# Substitutions in an antibody Fv against acylphosphatase

The target is acylphosphatase from leotiomyceta, its residues written without a prefix: MSAKRIQYKVEGRVQGVNFRSFTQKTARSLGVTGFVTNASDGSVQGEAQATDDKLNDFVHHLHKGPPASSVSKVDHSDIATKPDESGFSVRY

The starting Fv, with heavy (H:) and light (L:) chains each numbered sequentially: VH: QVQLVQSGAEVKKPGASVKVSCKASGYKFTSYYIHWVRQAPGQGLEWMGYIWHRDGDTKYNEKFKGKATMTSDTSASTAYMELSSLRSDDTAVYYCARSRNLSSITMDYWGQGTTVTVSS VL: DIVMTQSPSTLSASVGDRVTITCKASQSIVNYLAWYQQKPGKAPKLLISDDSTLQSGVPSRFSGSGSGTEFTLTISSLQPDDFATYFCQQSQKGIVTFGQGTKLEIK

Here is the predicted structure of the unmutated complex.
Amino acid sequence: MSAKRIQYKVEGRVQGVNFRSFTQKTARSLGVTGFVTNASDGSVQGEAQATDDKLNDFVHHLHKGPPASSVSKVDHSDIATKPDESGFSVRY
Amino acid sequence: QVQLVQSGAEVKKPGASVKVSCKASGYKFTSYYIHWVRQAPGQGLEWMGYIWHRDGDTKYNEKFKGKATMTSDTSASTAYMELSSLRSDDTAVYYCARSRNLSSITMDYWGQGTTVTVSS
Amino acid sequence: DIVMTQSPSTLSASVGDRVTITCKASQSIVNYLAWYQQKPGKAPKLLISDDSTLQSGVPSRFSGSGSGTEFTLTISSLQPDDFATYFCQQSQKGIVTFGQGTKLEIK
């Protein structure tokens, strides 16, 4: 099964609600590599790489978010894969 | 060929329950949401909720919390919706439909519908 | 909850007419709007996704437009096969609401 990579953007009340920690824990649990960051426009953004099934689950969890969040929109699009990526990081 | 095939019509008495099935074929069942939508006689469409099959996560329209229970069996590519404590105003056609994501929910394929009639 | 209000509720028109169905949201929506056609005794059929994207196999006489709180479905030249009820649908925050429907009757 081949890896796929997406870039993603999460809009809503998503900063200051532990969204990045939630995303990192979710990604590690699913075996998704990549990163998450807070953007200056108030969104949460990043990149994620895994098999299609695992990325579908990852995106589902982004729609839900942590308990304190209120997700209004999740956008994602395909991007080129990265070889030899491990782990899922929070970028500041 | 994407298909959603629902179980047959049901006639029930008030107070009973009913479980409607929706069997999917022609696509990867676990890659899509299943939504349930009802339509009372002569009325419009009313969204009941969705299920994500890989982990069984659900979201219900508040109107149907406690009334409807959505489940699925991924090994059989089948979604279920159970209605409890049936009343005459639960008489409707119940549809299953799939969608790809939750940001822009578009239900591109629908089951044929299951008529549930509740009569005293 | 976002209420979707369609107008008109019933529309009578002749073959060849241009018809427009309007759907208004109770607050601005940022998620894409969809349009469905339903014929008597049949399941709804997706016509338009993402405000204006025609579903495969849908005739080009159907078009969608709009943003924010107001959206329209247009049939440029009405055909006999277009007799049906039409629904708009929004999905803000993963919660779906439909408009109440517009019944299109062909004279």

All structures and binding outcomes here are predicted from computed complexes, not measured.

## Design 1

We put glycine in place of H:Leu102, which rests against target His63, and threonine in place of H:Ser103, which hydrogen-bonds to the target's Val74 backbone. Is predicted affinity enhanced over the incumbent, our starting design?

Prediction: No, greatly diminished. No reliable bound structure emerges. Glycine removes a hydrophobic side chain and threonine may crowd the backbone contact, so either could be responsible.

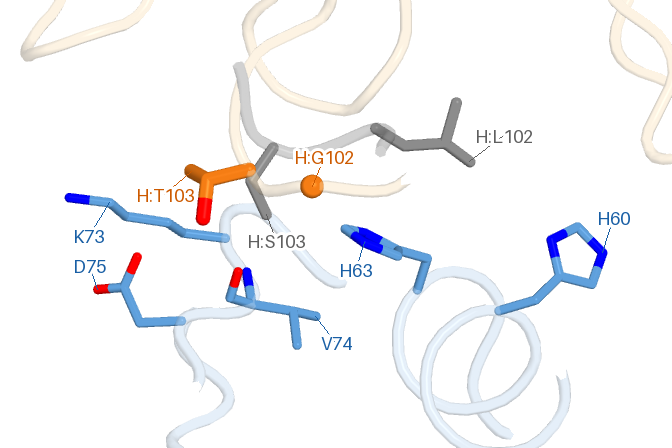
Glycine at H:102 and threonine at H:103, overlaid on the earlier pose near His63 and Val74, with old side chains gray, new ones orange and target residues blue. Throughout, dashed lines are the polar contacts of just the one model drawn; some don't hold up in repeat predictions, and the text doesn't count them.

## Design 2

Take valine in place of H:Tyr33, which packs against and hydrogen-bonds to His60, and threonine in place of H:Arg100, which hydrogen-bonds to Asn56. True or false: this design is predicted to bind less tightly than the incumbent?

Prediction: True, far less tightly. Its placement on the target is uncertain. Both replacements are probably too short to reach the old partners.

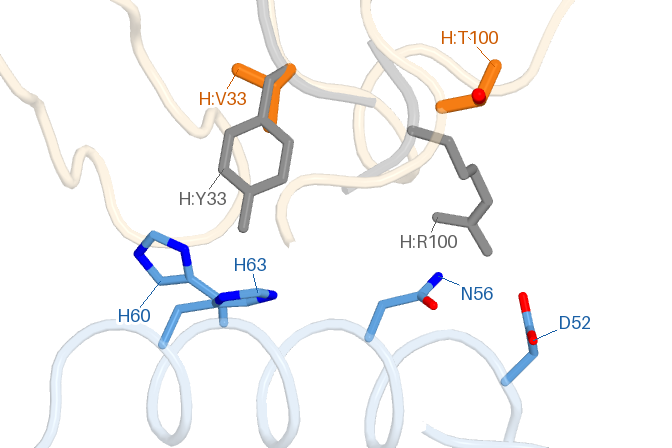
Valine at H:33 and threonine at H:100, overlaid on the earlier pose near Asn56 and His60.

## Design 3

Now try asparagine in place of H:Tyr33, the partner of His60, and asparagine in place of L:Lys93, which lies against Ser72. Should we expect worse binding?

Prediction: Yes, worse. The new contacts cannot be trusted. Asparagine can hydrogen-bond but lacks tyrosine's broad ring, which may matter, though the light-chain substitution could contribute.

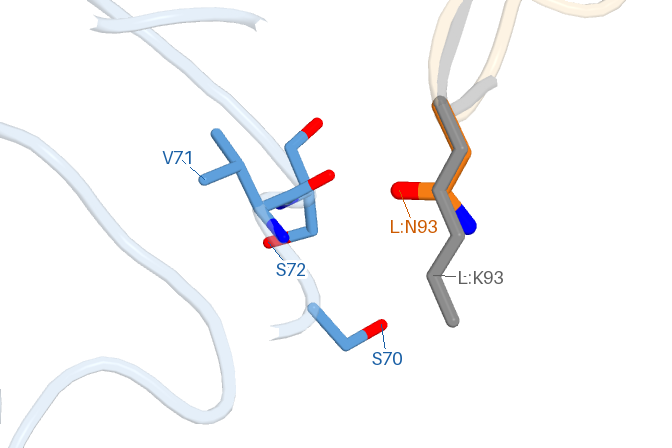
Asparagine at L:93, overlaid on the earlier pose near Ser70, Val71 and Ser72.

## Design 4

Consider asparagine in place of H:Leu102, which touches His63, and glutamate in place of H:Ser103, which bonds to the Val74 backbone. Does modelled affinity rise above the incumbent's?

Prediction: No, it falls steeply. The complex has no dependable arrangement. Plausibly, asparagine packs less well than leucine, and charged glutamate cannot donate a hydrogen bond as serine can.

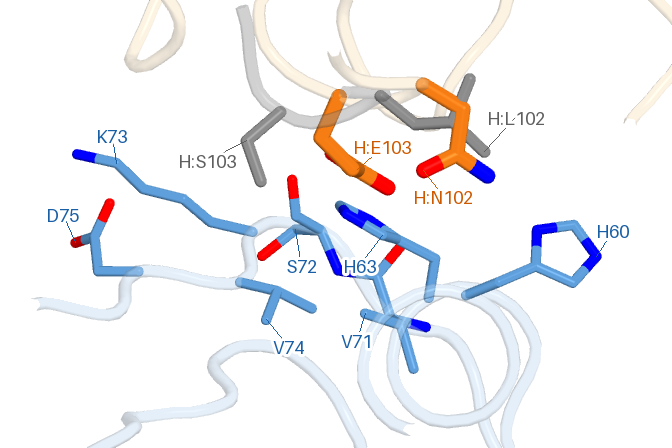
Asparagine at H:102 and glutamate at H:103, overlaid on the earlier pose near His63, Val74 and Asp75.

## Design 5

Here we have arginine in place of H:Tyr33, the ring against His60, and threonine in place of H:Arg54, which forms salt bridges with target Asp53 and Asp57. True or false: computed binding weakens?

Prediction: True, it weakens. With the binding geometry unclear, we can only infer a cost from losing the ring, the positive charge facing the acidic helix, or both.

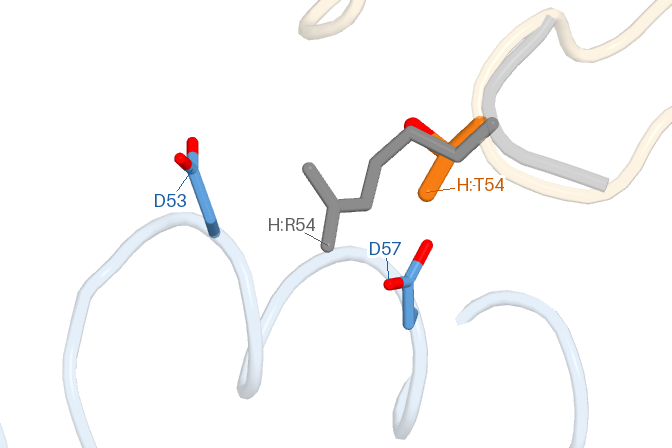
Threonine at H:54, overlaid on the earlier pose near target Asp53 and Asp57.

## Design 6

Suppose we put glycine in place of H:Lys28, which pairs with Asp53, and asparagine in place of H:Tyr33, which contacts His60. Is this design expected to bind worse?

Prediction: Yes, much worse. No convincing complex results. Design 3 shares this asparagine and suffers less, but the accompanying substitutions differ, so the extra loss cannot be assigned to glycine alone.

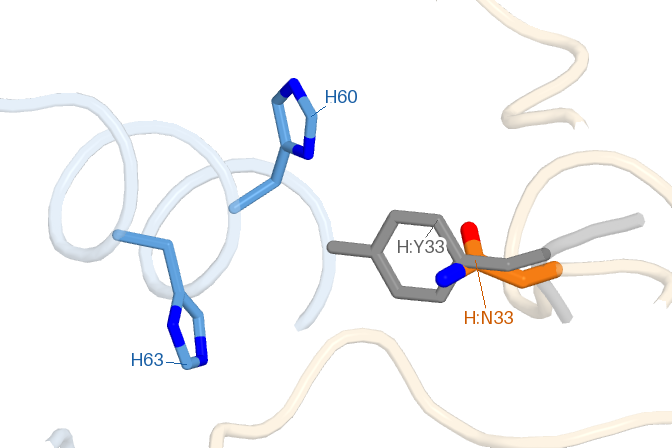
Asparagine at H:33, with target His60 and His63.

## Design 7

Next comes arginine in place of H:Lys28, the salt-bridge partner of Asp53, with threonine in place of H:Tyr33, which bonds to His60. Is predicted affinity enhanced?

Prediction: No, sharply diminished, and the starting design remains the incumbent. The contacts are unresolved. Since arginine preserves the charge, suspicion falls on the missing tyrosine, whose reach threonine cannot match.

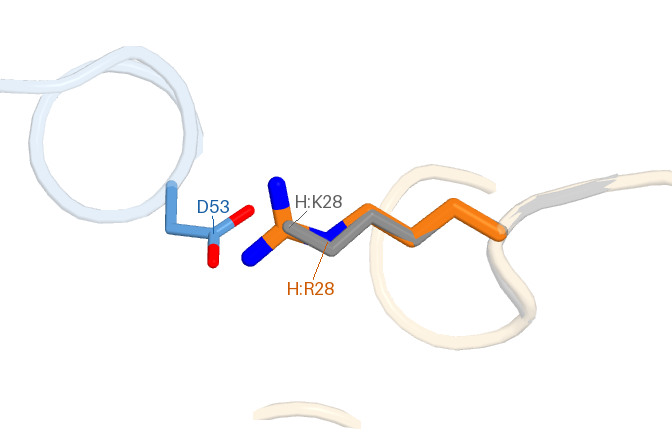
Arginine at H:28, overlaid on the earlier pose near Asp53.

## Design 8

Take tyrosine in place of H:Trp52 and aspartate in place of L:Val30. The tryptophan lies against Asn56 and His60 and hydrogen-bonds to target Asp57; the valine only grazes Lys73. True or false: modelled binding becomes less tight?

Prediction: False; it tightens, and both substitutions pass into the new incumbent. H:Tyr52 hydrogen-bonds to target Asn56 and Asp57 while still touching His60, and L:Asp30 forms a salt bridge with Lys73. Elsewhere, H:Ser31 gains hydrogen bonds to Asp53 and Asn56, and H:Asp55 to His60, while H:Asp57 loses its salt bridge with Lys64. Better polar and charge matching probably helps, though neither substitution is tested alone.

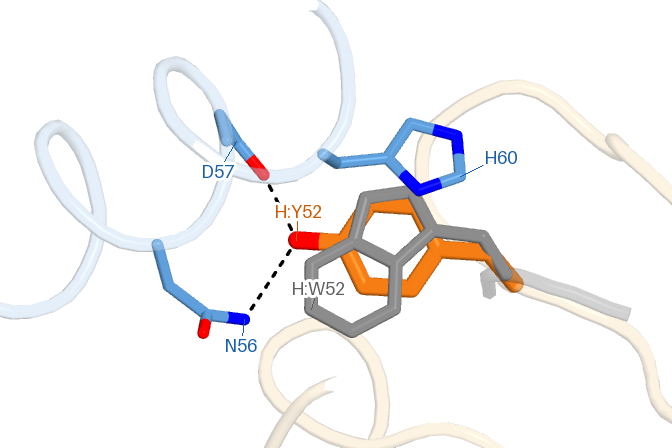
Tyrosine at H:52, with target Asn56, Asp57 and His60.

## Design 9

We try tyrosine in place of H:Ser31, which bonds to Asp53 and, through its backbone, to Asn56, and leucine in place of H:Asp57, which touches His60 and Lys64. Will predicted binding be worse?

Prediction: Yes, far worse. The Fv finds no clear seat. Tyrosine may be too bulky beside the helix, and leucine may suit its polar surroundings poorly.

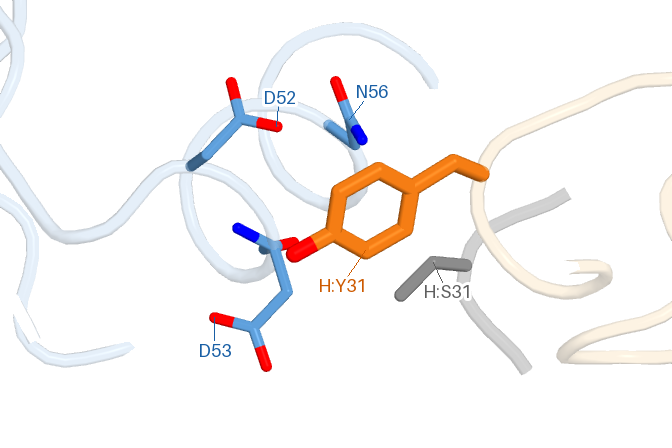
Tyrosine at H:31, with target Asp52, Asp53 and Asn56.

## Design 10

Consider valine in place of H:Lys28, which pairs with Asp53, and alanine in place of H:Tyr52, which engages target Asn56, Asp57 and His60. Does computed affinity exceed the incumbent's?

Prediction: No, it drops a long way. There is no trustworthy complex to inspect. Alanine cannot span the helix surface as an aromatic ring does, making it the likelier cause.

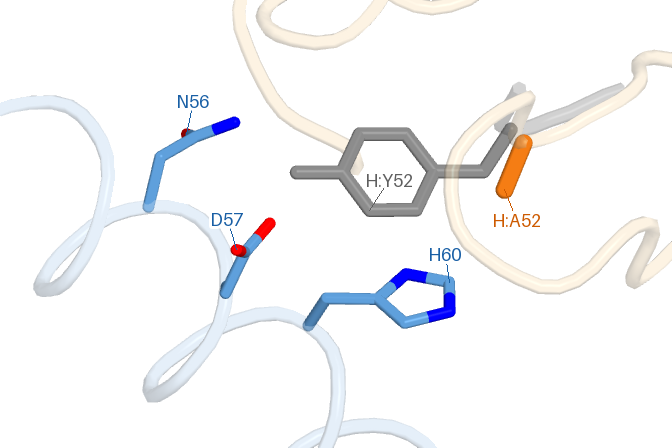
Alanine at H:52, overlaid on the earlier pose near target Asn56, Asp57 and His60.

## Design 11

Now put threonine in place of H:Lys28 and threonine in place of H:Ser31. Both old residues contact Asp53, by salt bridge and hydrogen bond respectively. True or false: this design is predicted to bind less tightly?

Prediction: False; it binds more tightly and becomes the incumbent. H:Thr28 only brushes Asp53, so that salt bridge appears dispensable. H:Thr31 keeps the hydrogen bond to Asp53 and its backbone bond to Asn56, and adds packing against Asp53. Its extra methyl group may improve the fit, but the gain belongs to the pair.

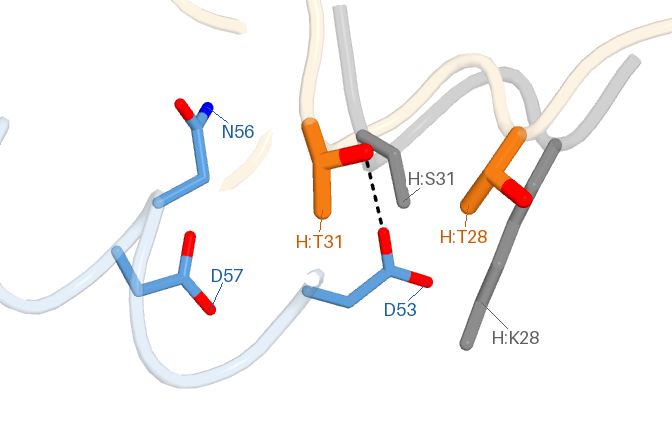
Threonines at H:28 and H:31, with target Asp53, Asn56 and Asp57.

## Design 12

This time we have proline in place of H:His53, which makes no lasting contact with the target. Should we expect worse binding?

Prediction: No, far better, and this design is the new incumbent. Proline makes no steady contact either. H:Thr28 now packs against and hydrogen-bonds to Asp53, but H:Asp57 leaves Lys64, and H:Arg100 loses a salt bridge to Asp53 and a backbone hydrogen bond to Asn56 while nearing the like-charged Lys4. These contacts do not explain the gain. Proline restricts the backbone and may hold CDR-H2 in a shape suited to binding.

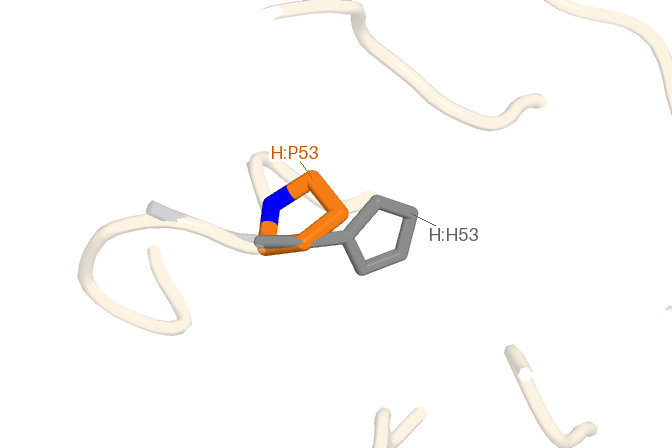
Proline at H:53, with no target residue close enough to draw.

## Design 13

Try lysine in place of H:Thr31, which bonds to Asp53 and Asn56, and asparagine in place of H:Tyr32, which skims Asp52, Asp53 and Asn56. Is modelled affinity enhanced?

Prediction: No, greatly diminished. How it would dock is uncertain. Lysine's charge suits this acidic patch, but, as with tyrosine in design 9, a large side chain may not fit at H:31.

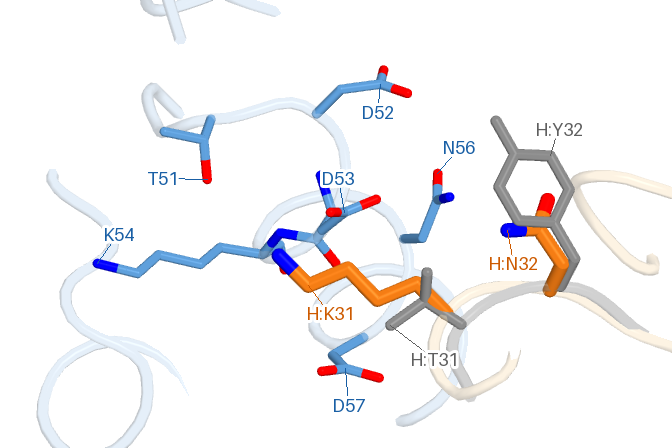
Lysine at H:31 and asparagine at H:32, overlaid on the earlier pose near Asp52, Asp53 and Asn56.

## Design 14

Take glycine in place of H:Tyr33, the partner of His60, and isoleucine in place of H:Ser103, which now hydrogen-bonds to His63 and the Val74 backbone. True or false: computed binding is looser than the incumbent's?

Prediction: True, much looser. The model settles on no credible arrangement. Glycine removes the ring and isoleucine trades a hydroxyl for bulk, probably disrupting both sites.

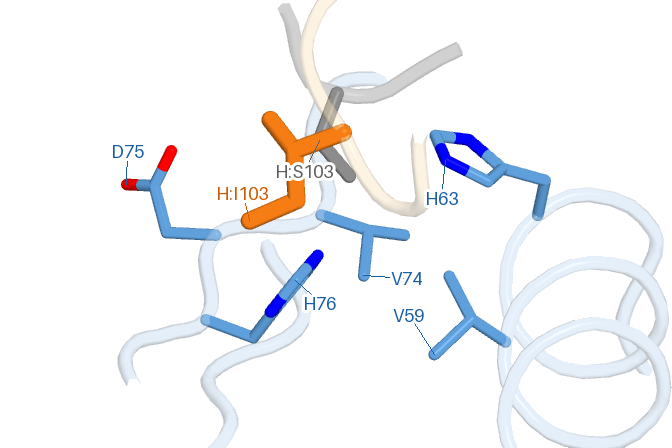
Isoleucine at H:103, with target Val59, His63 and Val74.

## Design 15

Consider proline in place of H:Asn101, which scarcely reaches His76, and asparagine in place of H:Ser103, which bonds to His63 and Val74. Is predicted binding going to be worse?

Prediction: Yes, worse. H:Pro101 nestles against Asn56, Val59 and His60, and its backbone bonds to His76. However, H:Asn103 rests on Asp75 without serine's hydrogen bonds, H:Leu102 leaves His63, and L:Asp30 stops packing against Lys73. The new contacts apparently fail to repay those losses.

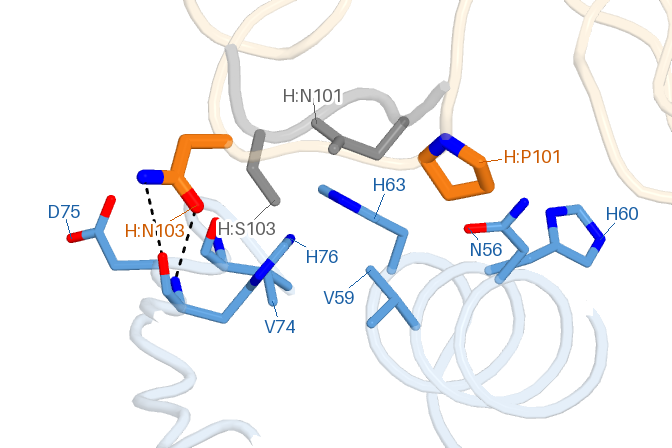
Proline at H:101 and asparagine at H:103, with target Asn56, Val59, His60, Asp75 and His76.

## Design 16

Here is asparagine in place of H:Tyr32, in glancing contact with Asp52, Asp53 and Asn56, and histidine in place of H:Leu102, which leans on His63. Does computed affinity improve?

Prediction: No, it declines. H:His102 still meets His63, and H:Asn32 just brushes Asn56. H:Arg100 moves clear of Lys4, but packing is lost between H:Asp55 and His60 and between L:Asp30 and Lys73, suggesting a looser overall fit.

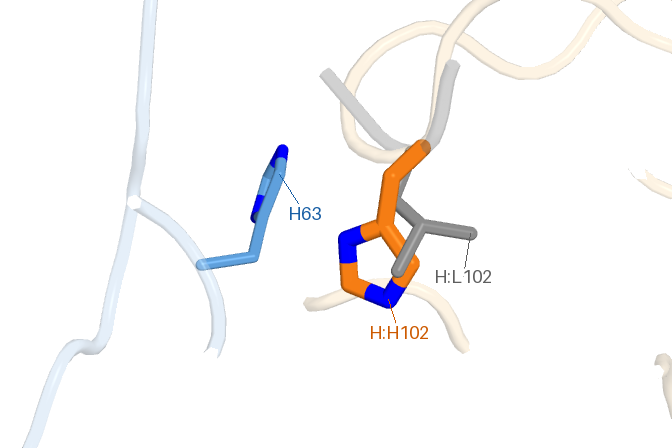
Histidine at H:102, with target His63.

## Design 17

We put asparagine in place of H:Leu102, the neighbour of His63, and tyrosine in place of L:Asp30, the salt-bridge partner of Lys73. True or false: modelled binding weakens?

Prediction: True, by a wide margin. H:Asn102 bonds to His76 instead of touching His63, and L:Tyr30 meets Lys73 without pairing charges. H:Tyr32 and H:Asn101 gain hydrogen bonds, but H:Thr28 and H:Thr31 lose theirs to Asp53, and H:Asp55 stops packing against His60. The losses probably outweigh the new polar contacts.

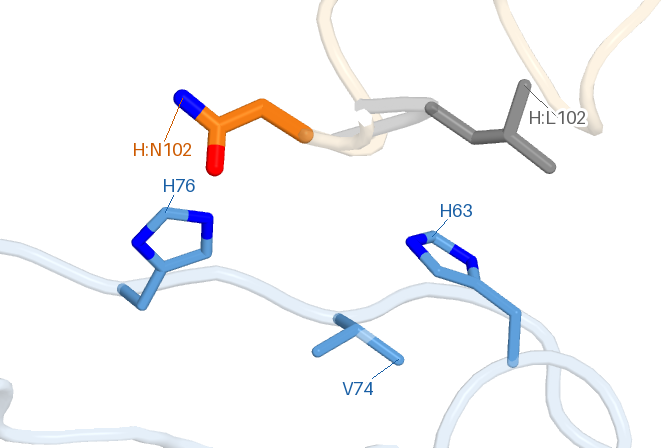
Asparagine at H:102, with target His63, Val74 and His76.

## What does this target want from a binder?

Design 12 is the best overall, with far better predicted binding than the start. It carries H:Thr28, H:Thr31, H:Tyr52, H:Pro53 and L:Asp30.

Its sequence: VH: QVQLVQSGAEVKKPGASVKVSCKASGYTFTTYYIHWVRQAPGQGLEWMGYIYPRDGDTKYNEKFKGKATMTSDTSASTAYMELSSLRSDDTAVYYCARSRNLSSITMDYWGQGTTVTVSS VL: DIVMTQSPSTLSASVGDRVTITCKASQSIDNYLAWYQQKPGKAPKLLISDDSTLQSGVPSRFSGSGSGTEFTLTISSLQPDDFATYFCQQSQKGIVTFGQGTKLEIK

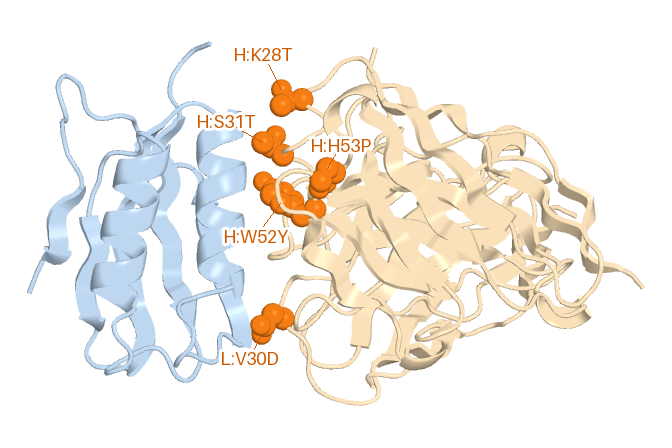
The whole final complex, with the target pale blue, the binder pale orange and side chains that differ from the start as orange spheres.

The predictions favor a binder that grips both the target helix from Asp52 to Lys64 and the neighbouring strand. On the helix, they favor small hydroxyl side chains at H:28 and H:31 facing Asp53, and tyrosines at H:33 and H:52 against His60. Opposite charges line up around these: H:Arg54 with target Asp57, H:Arg100 with Asp52, and H:Asp55 with Lys64. Proline at H:53, the only substitution tested alone, appears to help through loop shape.

Toward the strand, the predictions favor hydrophobic leucine at H:102 against His63, a small serine at H:103 bonding to His63 and the Val74 backbone, and an acid at L:30 facing Lys73, beside L:Tyr32, which bonds to Asp75.

They disfavor removing the rings at H:32, H:33 or H:52, putting large side chains at H:31, enlarging H:Ser103, and giving H:102 glycine or a polar residue. Each of these cautions is inferred from paired substitutions.